The target is a bacterial DUF1492 domain-containing protein.

Target sequence: MNAKEYLKQAFYLDKRINSKLEQVESLNALATKATSTLSDMPKSPNRGTSKLEDTIIKIVDLQEEINRDIDKLVDLKKEIVRTIKKIEDKELQVVLEKRYLCFESWEKIAVEMNYSIQHIFRLHSKALKNIEI

Starting nanobody, numbered sequentially along the chain: QVQLVESGGGLVQAGGSLRLSCAASGLTLSDYLLGWFRQAPGKEREFVAAIFPNGGTHYADSVKGRFTISRDNSKNTQYLQMNSLKPEDTAVYYCAALTTGSRTRYSPIAYWGQGTQVTVSS

Modelled complex:
Amino acid sequence: MNAKEYLKQAFYLDKRINSKLEQVESLNALATKATSTLSDMPKSPNRGTSKLEDTIIKIVDLQEEINRDIDKLVDLKKEIVRTIKKIEDKELQVVLEKRYLCFESWEKIAVEMNYSIQHIFRLHSKALKNIEI
Amino acid sequence: QVQLVESGGGLVQAGGSLRLSCAASGLTLSDYLLGWFRQAPGKEREFVAAIFPNGGTHYADSVKGRFTISRDNSKNTQYLQMNSLKPEDTAVYYCAALTTGSRTRYSPIAYWGQGTQVTVSS
């Protein structure tokens, strides 16, 4: 695994968490709608109750997956922080922190550090060469 | 800050009754999908009962007619009334509050209690 792949692990896990959060919101909306139908008089109790139970189980399973993924993300970020801190040049550390721990765009990093985007790319390339995995 | 605390578990003879309570602090239970789950040794956790913000309820087939989920919004507490208990109901029972609607990405989606043991003897 190269340095860039190593550092991007947190970003990809973050995107997976967001995807699962969207799925949970969708399932919650379905469960709420189905419950409103059942609360007065169930018309097909076996069919309706079976679908609702399945939806609730899926919500719980996704939330458990999200919790595990968040725990992994916290641990992964701690590992990445330790790896970045091994770099002597503090400016290179800041570029990597902003990009791979804060998930900032290159344009935002350039503005915040008062550099051109081209200079940020040079710092980033230099920083990757200094990563010890 | 958010805490769910179960109480009311214990040892009971078959055919007996127990009432589990789950008191919440740091959240308003009426905003959540509330539930009870259980896990027997060596088995996967299974769904028992749910109550939705609109008051609708749902039960697993294995407990229908014997268990009743409810909540008291004034006490910020949910309940599971368990009647006609069987040895198969022996498990650790967990209360849960599941987030509905949009939440911040790092807010917990589900809150869980620590669990309370229910043992039904023959």

All structures and outcomes here come from computation, and none is a measurement.

## Round 1: position 56

Problem: The starting nanobody, our first reference, has no reliable placement on the target, so its contacts are unknown. What does asparagine in place of its CDR2 residue Gly56 do?

Solution: Predicted affinity is about the same. The placement stays uncertain, and the reference stands.

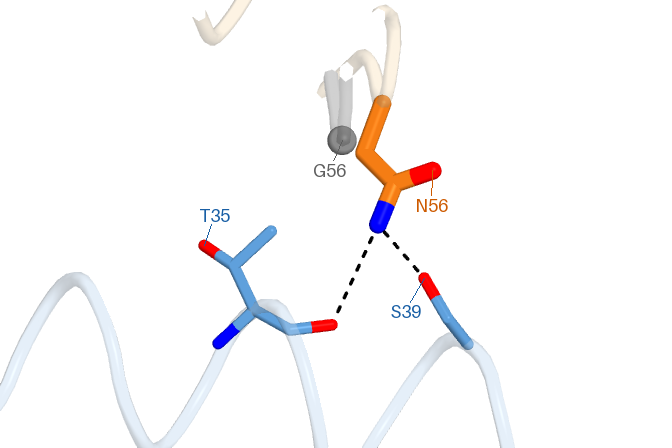
Asparagine in place of Gly56 near target Thr35 and Ser39, with the old residue gray, the new one orange and the target blue. Throughout, dashed lines are the polar contacts of just the one model drawn; the description keeps to bonds found in a majority of the models.

## Round 2: position 99

Problem: What about serine in place of Thr99, in the binder's CDR3?

Solution: Removing this methyl group leaves predicted binding essentially unchanged and the pose unresolved.

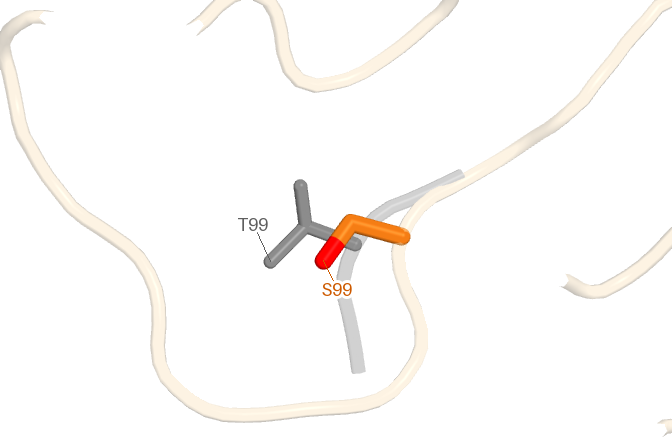
Serine in place of Thr99, with no target residue near enough to draw.

## Round 3: positions 52, 56 and 105

Problem: How does the binder fare with leucine in place of Phe52 and arginine in place of Gly56 in CDR2, plus leucine in place of Arg105 in CDR3?

Solution: It is predicted to bind more weakly. Without a trustworthy pose, no contact explains the loss, and no single substitution can be blamed.

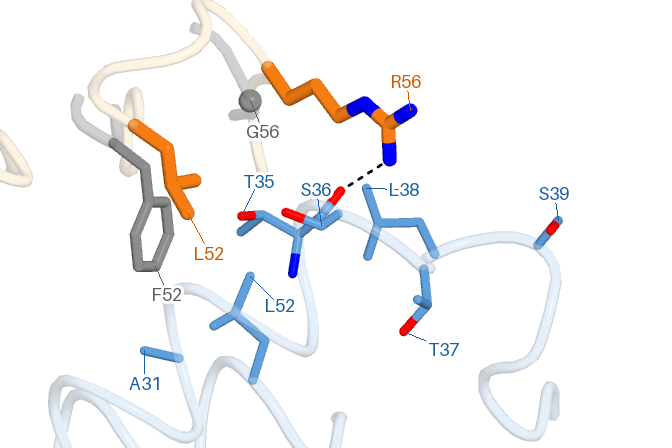
Leucine in place of Phe52 and arginine in place of Gly56, near target Ala31, Thr35, Leu38 and Leu52.

## Round 4: position 52

Problem: Does tryptophan in place of the binder's Phe52 matter?

Solution: Predicted affinity hardly moves. The larger aromatic ring leaves the docking unsettled.

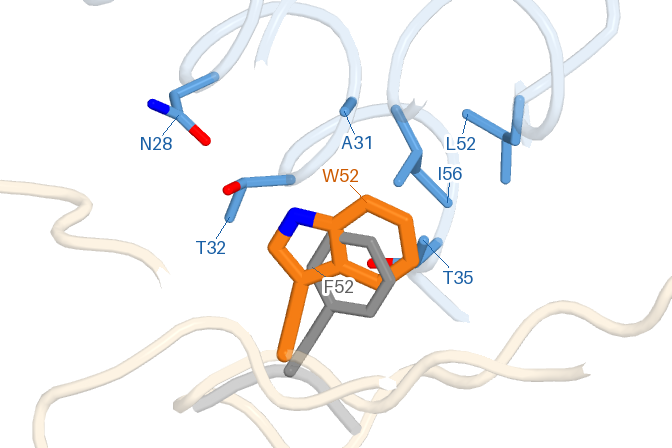
Tryptophan in place of Phe52, near target Ala31, Thr32, Thr35 and Ile56.

## Round 5: positions 50, 98 and 101

Problem: What follows from methionine in place of Ala50 in CDR2, with tyrosine in place of Leu98 and asparagine in place of Gly101 in CDR3?

Solution: Predicted affinity is lower. All three add bulk to the binder, but no dependable pose shows whether crowding is responsible.

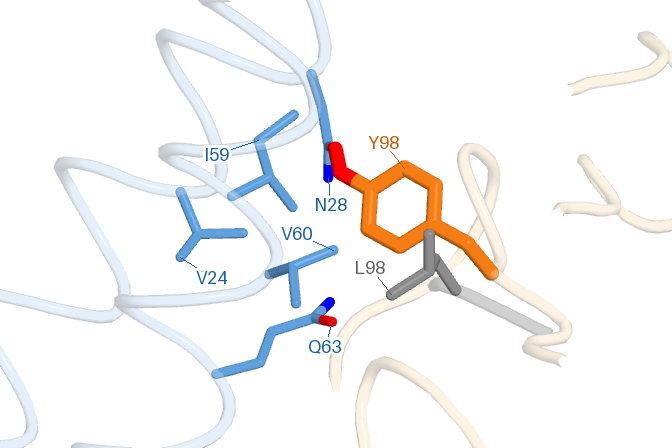
Tyrosine in place of Leu98, near target Ile59, Val60 and Gln63.

## Round 6: position 58

Problem: What does asparagine in place of the binder's CDR2 residue His58 do?

Solution: This smaller polar side chain is predicted to bind about as well, again with no clear placement.

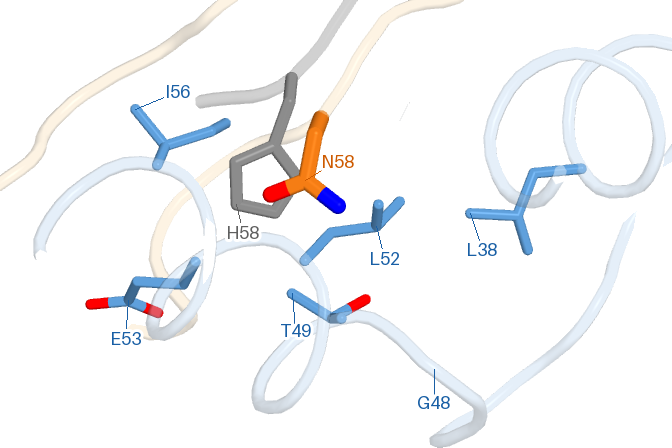
Asparagine in place of His58, near target Thr49, Leu52 and Glu53.

## Round 7: position 102

Problem: How does arginine in place of Ser102 in CDR3 compare?

Solution: Predicted affinity stays level. The arginine finds no lasting partner on the target, which may be why its charge adds nothing.

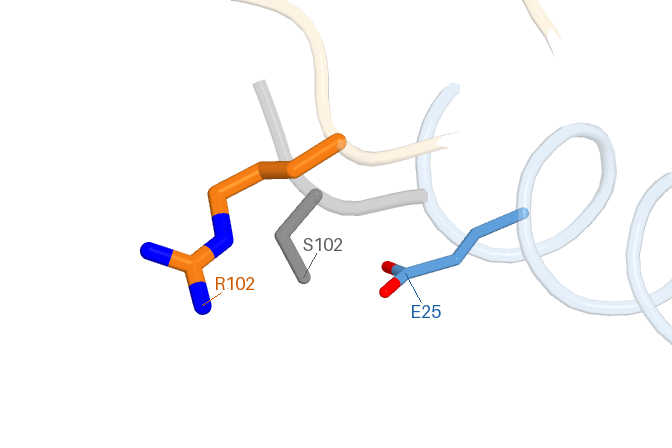
Arginine in place of Ser102, near target Glu25.

## Round 8: position 58

Problem: What happens with lysine in place of the binder's His58?

Solution: The variant is predicted to bind more weakly. Since asparagine is tolerated, lysine's length or charge may be at fault, though the uncertain pose cannot confirm this.

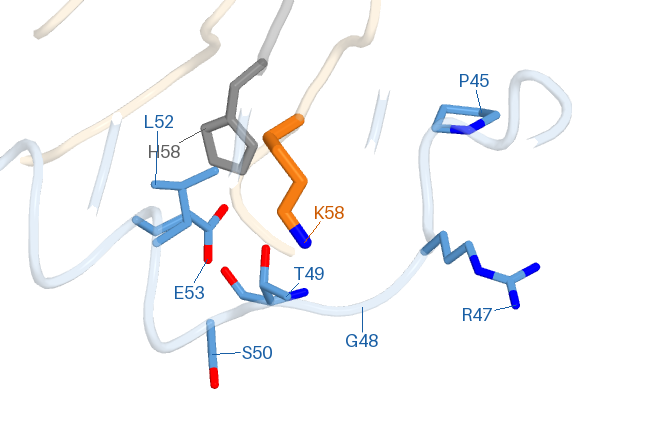
Lysine in place of His58, near target Arg47, Thr49 and Glu53.

## Round 9: position 109

Problem: Ile109 in CDR3 also has no established contacts. What does valine in its place do?

Solution: Predicted affinity is far higher, and this design becomes the reference. A defined pose emerges, with Val109 against target Leu21, Gln63 and Ile66 and its backbone hydrogen-bonded to target Asn67. Being a carbon shorter may let it settle more closely against these helices.

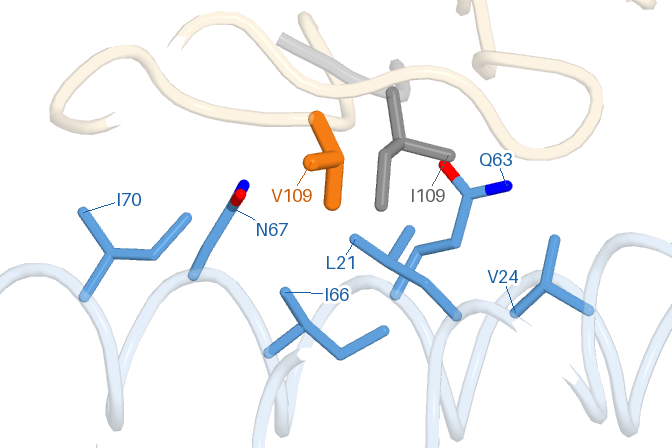
Valine in place of Ile109, near target Leu21, Gln63, Ile66 and Asn67.

## Round 10: positions 50, 56 and 107

Problem: The binder's Ala50, Gly56 and Ser107 graze target Ile56, Thr35 and Ile70, respectively. What about aspartate in place of Ala50, alanine in place of Gly56 and tyrosine in place of Ser107?

Solution: The design is predicted to bind far more weakly, so the reference stays. The defined pose is lost. A charge beside a hydrophobic target residue, or extra bulk in close quarters, could be responsible, but the effects cannot be separated.

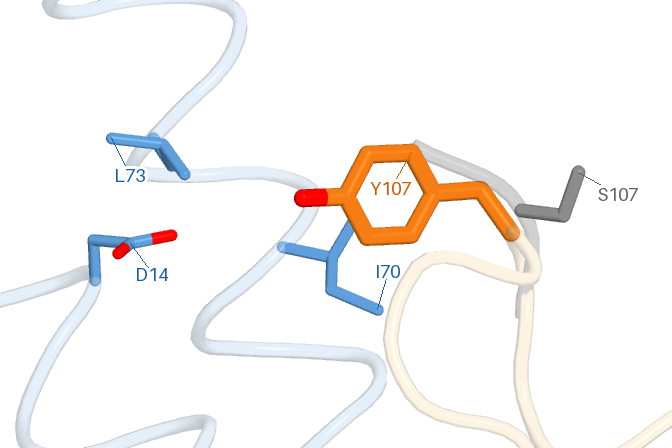
Tyrosine in place of Ser107, near target Asp14, Ile70 and Leu73.

## Round 11: positions 99, 101 and 110

Problem: In CDR3, the backbones of Thr99 and Ala110 hydrogen-bond to target Gln63 and Asn67, respectively, while Gly101 brushes target Leu21, Val24 and Glu25. What comes of alanine in place of Thr99, threonine in place of Gly101 and leucine in place of Ala110?

Solution: This variant is predicted to bind more tightly and becomes the reference. Both backbone bonds persist, Leu110 rests against target Gln63 and Glu64, and Thr101 makes no consistent contact.

Elsewhere, binder Leu98 takes over from Leu33 against target Ile59, and binder Arg105 takes over from Arg103 in a salt bridge to target Asp14. Binder Val109 gains a backbone bond to target Gln63, while binder His58 leaves target Ile56. Leucine's added surface plausibly helps, but the credit belongs to the set.

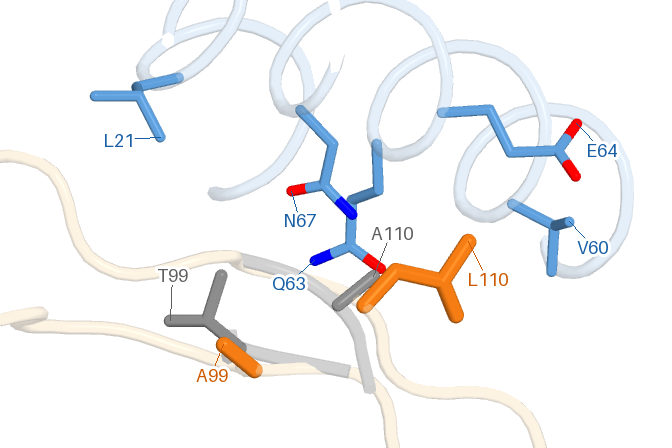
Leucine in place of Ala110 and alanine in place of Thr99, near target Val60, Gln63, Glu64 and Asn67.

## Round 12: position 109

Problem: Binder Val109 lies against target Gln63 and Ile66, with backbone bonds to Gln63 and Asn67. What does isoleucine in its place do now?

Solution: Predicted affinity is lower, and valine stays. Isoleucine keeps the packing and reaches target Leu21, but loses the bond to Gln63. Together with round 9, this suggests a site too snug for the extra carbon.

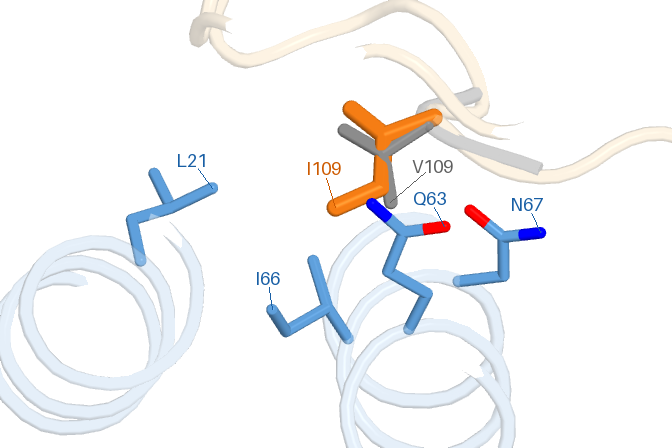
Isoleucine in place of Val109, near target Leu21, Gln63, Ile66 and Asn67.

## Round 13: positions 99, 108 and 110

Problem: Binder Ala99 bonds to target Gln63, Pro108 skims target Asn67, and Leu110 contacts target Gln63, Glu64 and Asn67. What about threonine in place of Ala99, arginine in place of Pro108 and alanine in place of Leu110?

Solution: Predicted affinity is far lower, and the reference stands. Arg108 gains packing with target Asn67 and a salt bridge to Asp71, and Thr99 adds a backbone bond to target Asn28. However, Ala110 no longer reaches target Glu64, binder Leu98 leaves target Ile59, and Val109 loses its Gln63 bond. Lost packing and a loop loosened without proline may outweigh the new polar contacts.

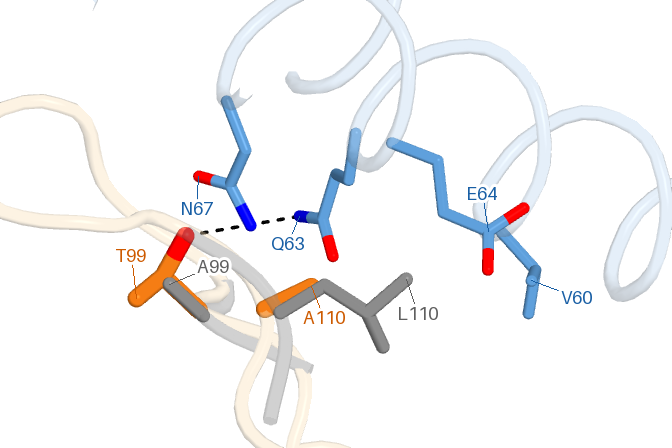
Alanine in place of Leu110 and threonine in place of Ala99, near target Val60, Gln63, Glu64 and Asn67.

## Round 14: position 52

Problem: Binder Phe52 sits against target Ala31, Thr32, Thr35 and Ile56. How does isoleucine in its place fare?

Solution: It is predicted to bind far more weakly, so phenylalanine stays. The pose becomes unreliable. A broad aromatic ring probably covers this patch better than a branched chain, consistent with tryptophan's neutral result in the starting design.

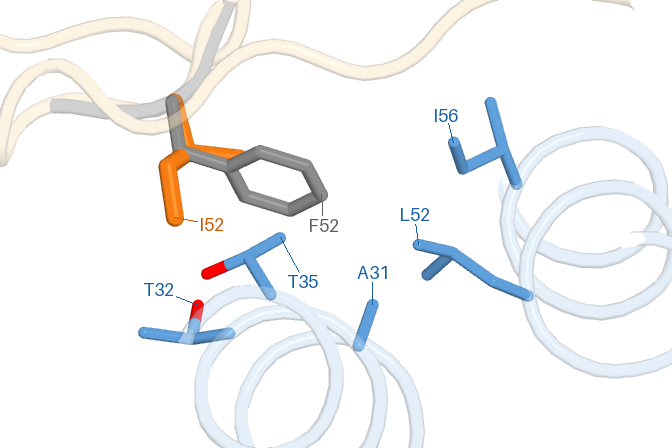
Isoleucine in place of Phe52, laid onto the earlier design's pose near target Ala31, Thr32, Thr35 and Ile56.

## Round 15: position 110

Problem: Binder Leu110 touches target Gln63 and Glu64, and its backbone bonds to Asn67. What does isoleucine in its place do?

Solution: Predicted affinity is much the same, and the reference is kept. Isoleucine preserves these contacts and adds target Val60, suggesting that either shape fits.

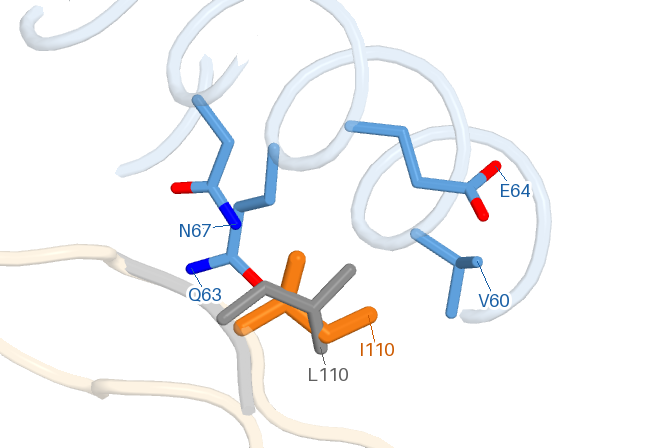
Isoleucine in place of Leu110, near target Val60, Gln63, Glu64 and Asn67.

## The final design

The best design, from round 11, carries Ala99, Thr101, Val109 and Leu110. It is predicted to bind far more tightly than the start, with moderate confidence in its interface.

Final sequence: QVQLVESGGGLVQAGGSLRLSCAASGLTLSDYLLGWFRQAPGKEREFVAAIFPNGGTHYADSVKGRFTISRDNSKNTQYLQMNSLKPEDTAVYYCAALATTSRTRYSPVLYWGQGTQVTVSS

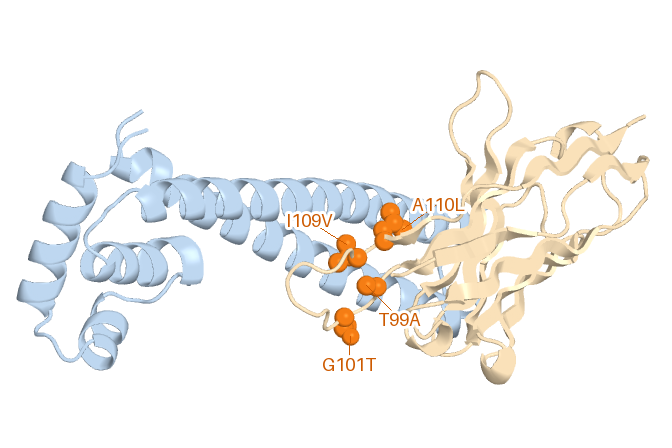
The whole final complex, with the target pale blue, the binder pale orange and side chains that differ from the start as orange spheres.

## What the predictions favor

The predictions favor a CDR3 lying along the target helix that bears Gln63 and Asn67, held by backbone hydrogen bonds from binder positions 99, 109 and 110. Valine suits 109, and leucine or isoleucine suits 110. Binder Leu98 covers target Ile59 and Val60, Arg105 pairs with target Asp14, and Tyr106 meets target Leu73 and Lys77.

In CDR2, they favor phenylalanine at 52 against the target's Ala31 patch. The framework, never varied, also contributes: its aromatic Phe37, Phe47 and Trp112 together cover target Ile56, Ile57 and Val60, and its Arg45 pairs with target Glu64.

The predictions disfavor isoleucine at binder positions 52 and 109 and, less certainly, lysine at 58. The combinations containing Asp50 and Tyr107, or Arg108 and Ala110, are also best avoided, although no substitution in them is tested alone.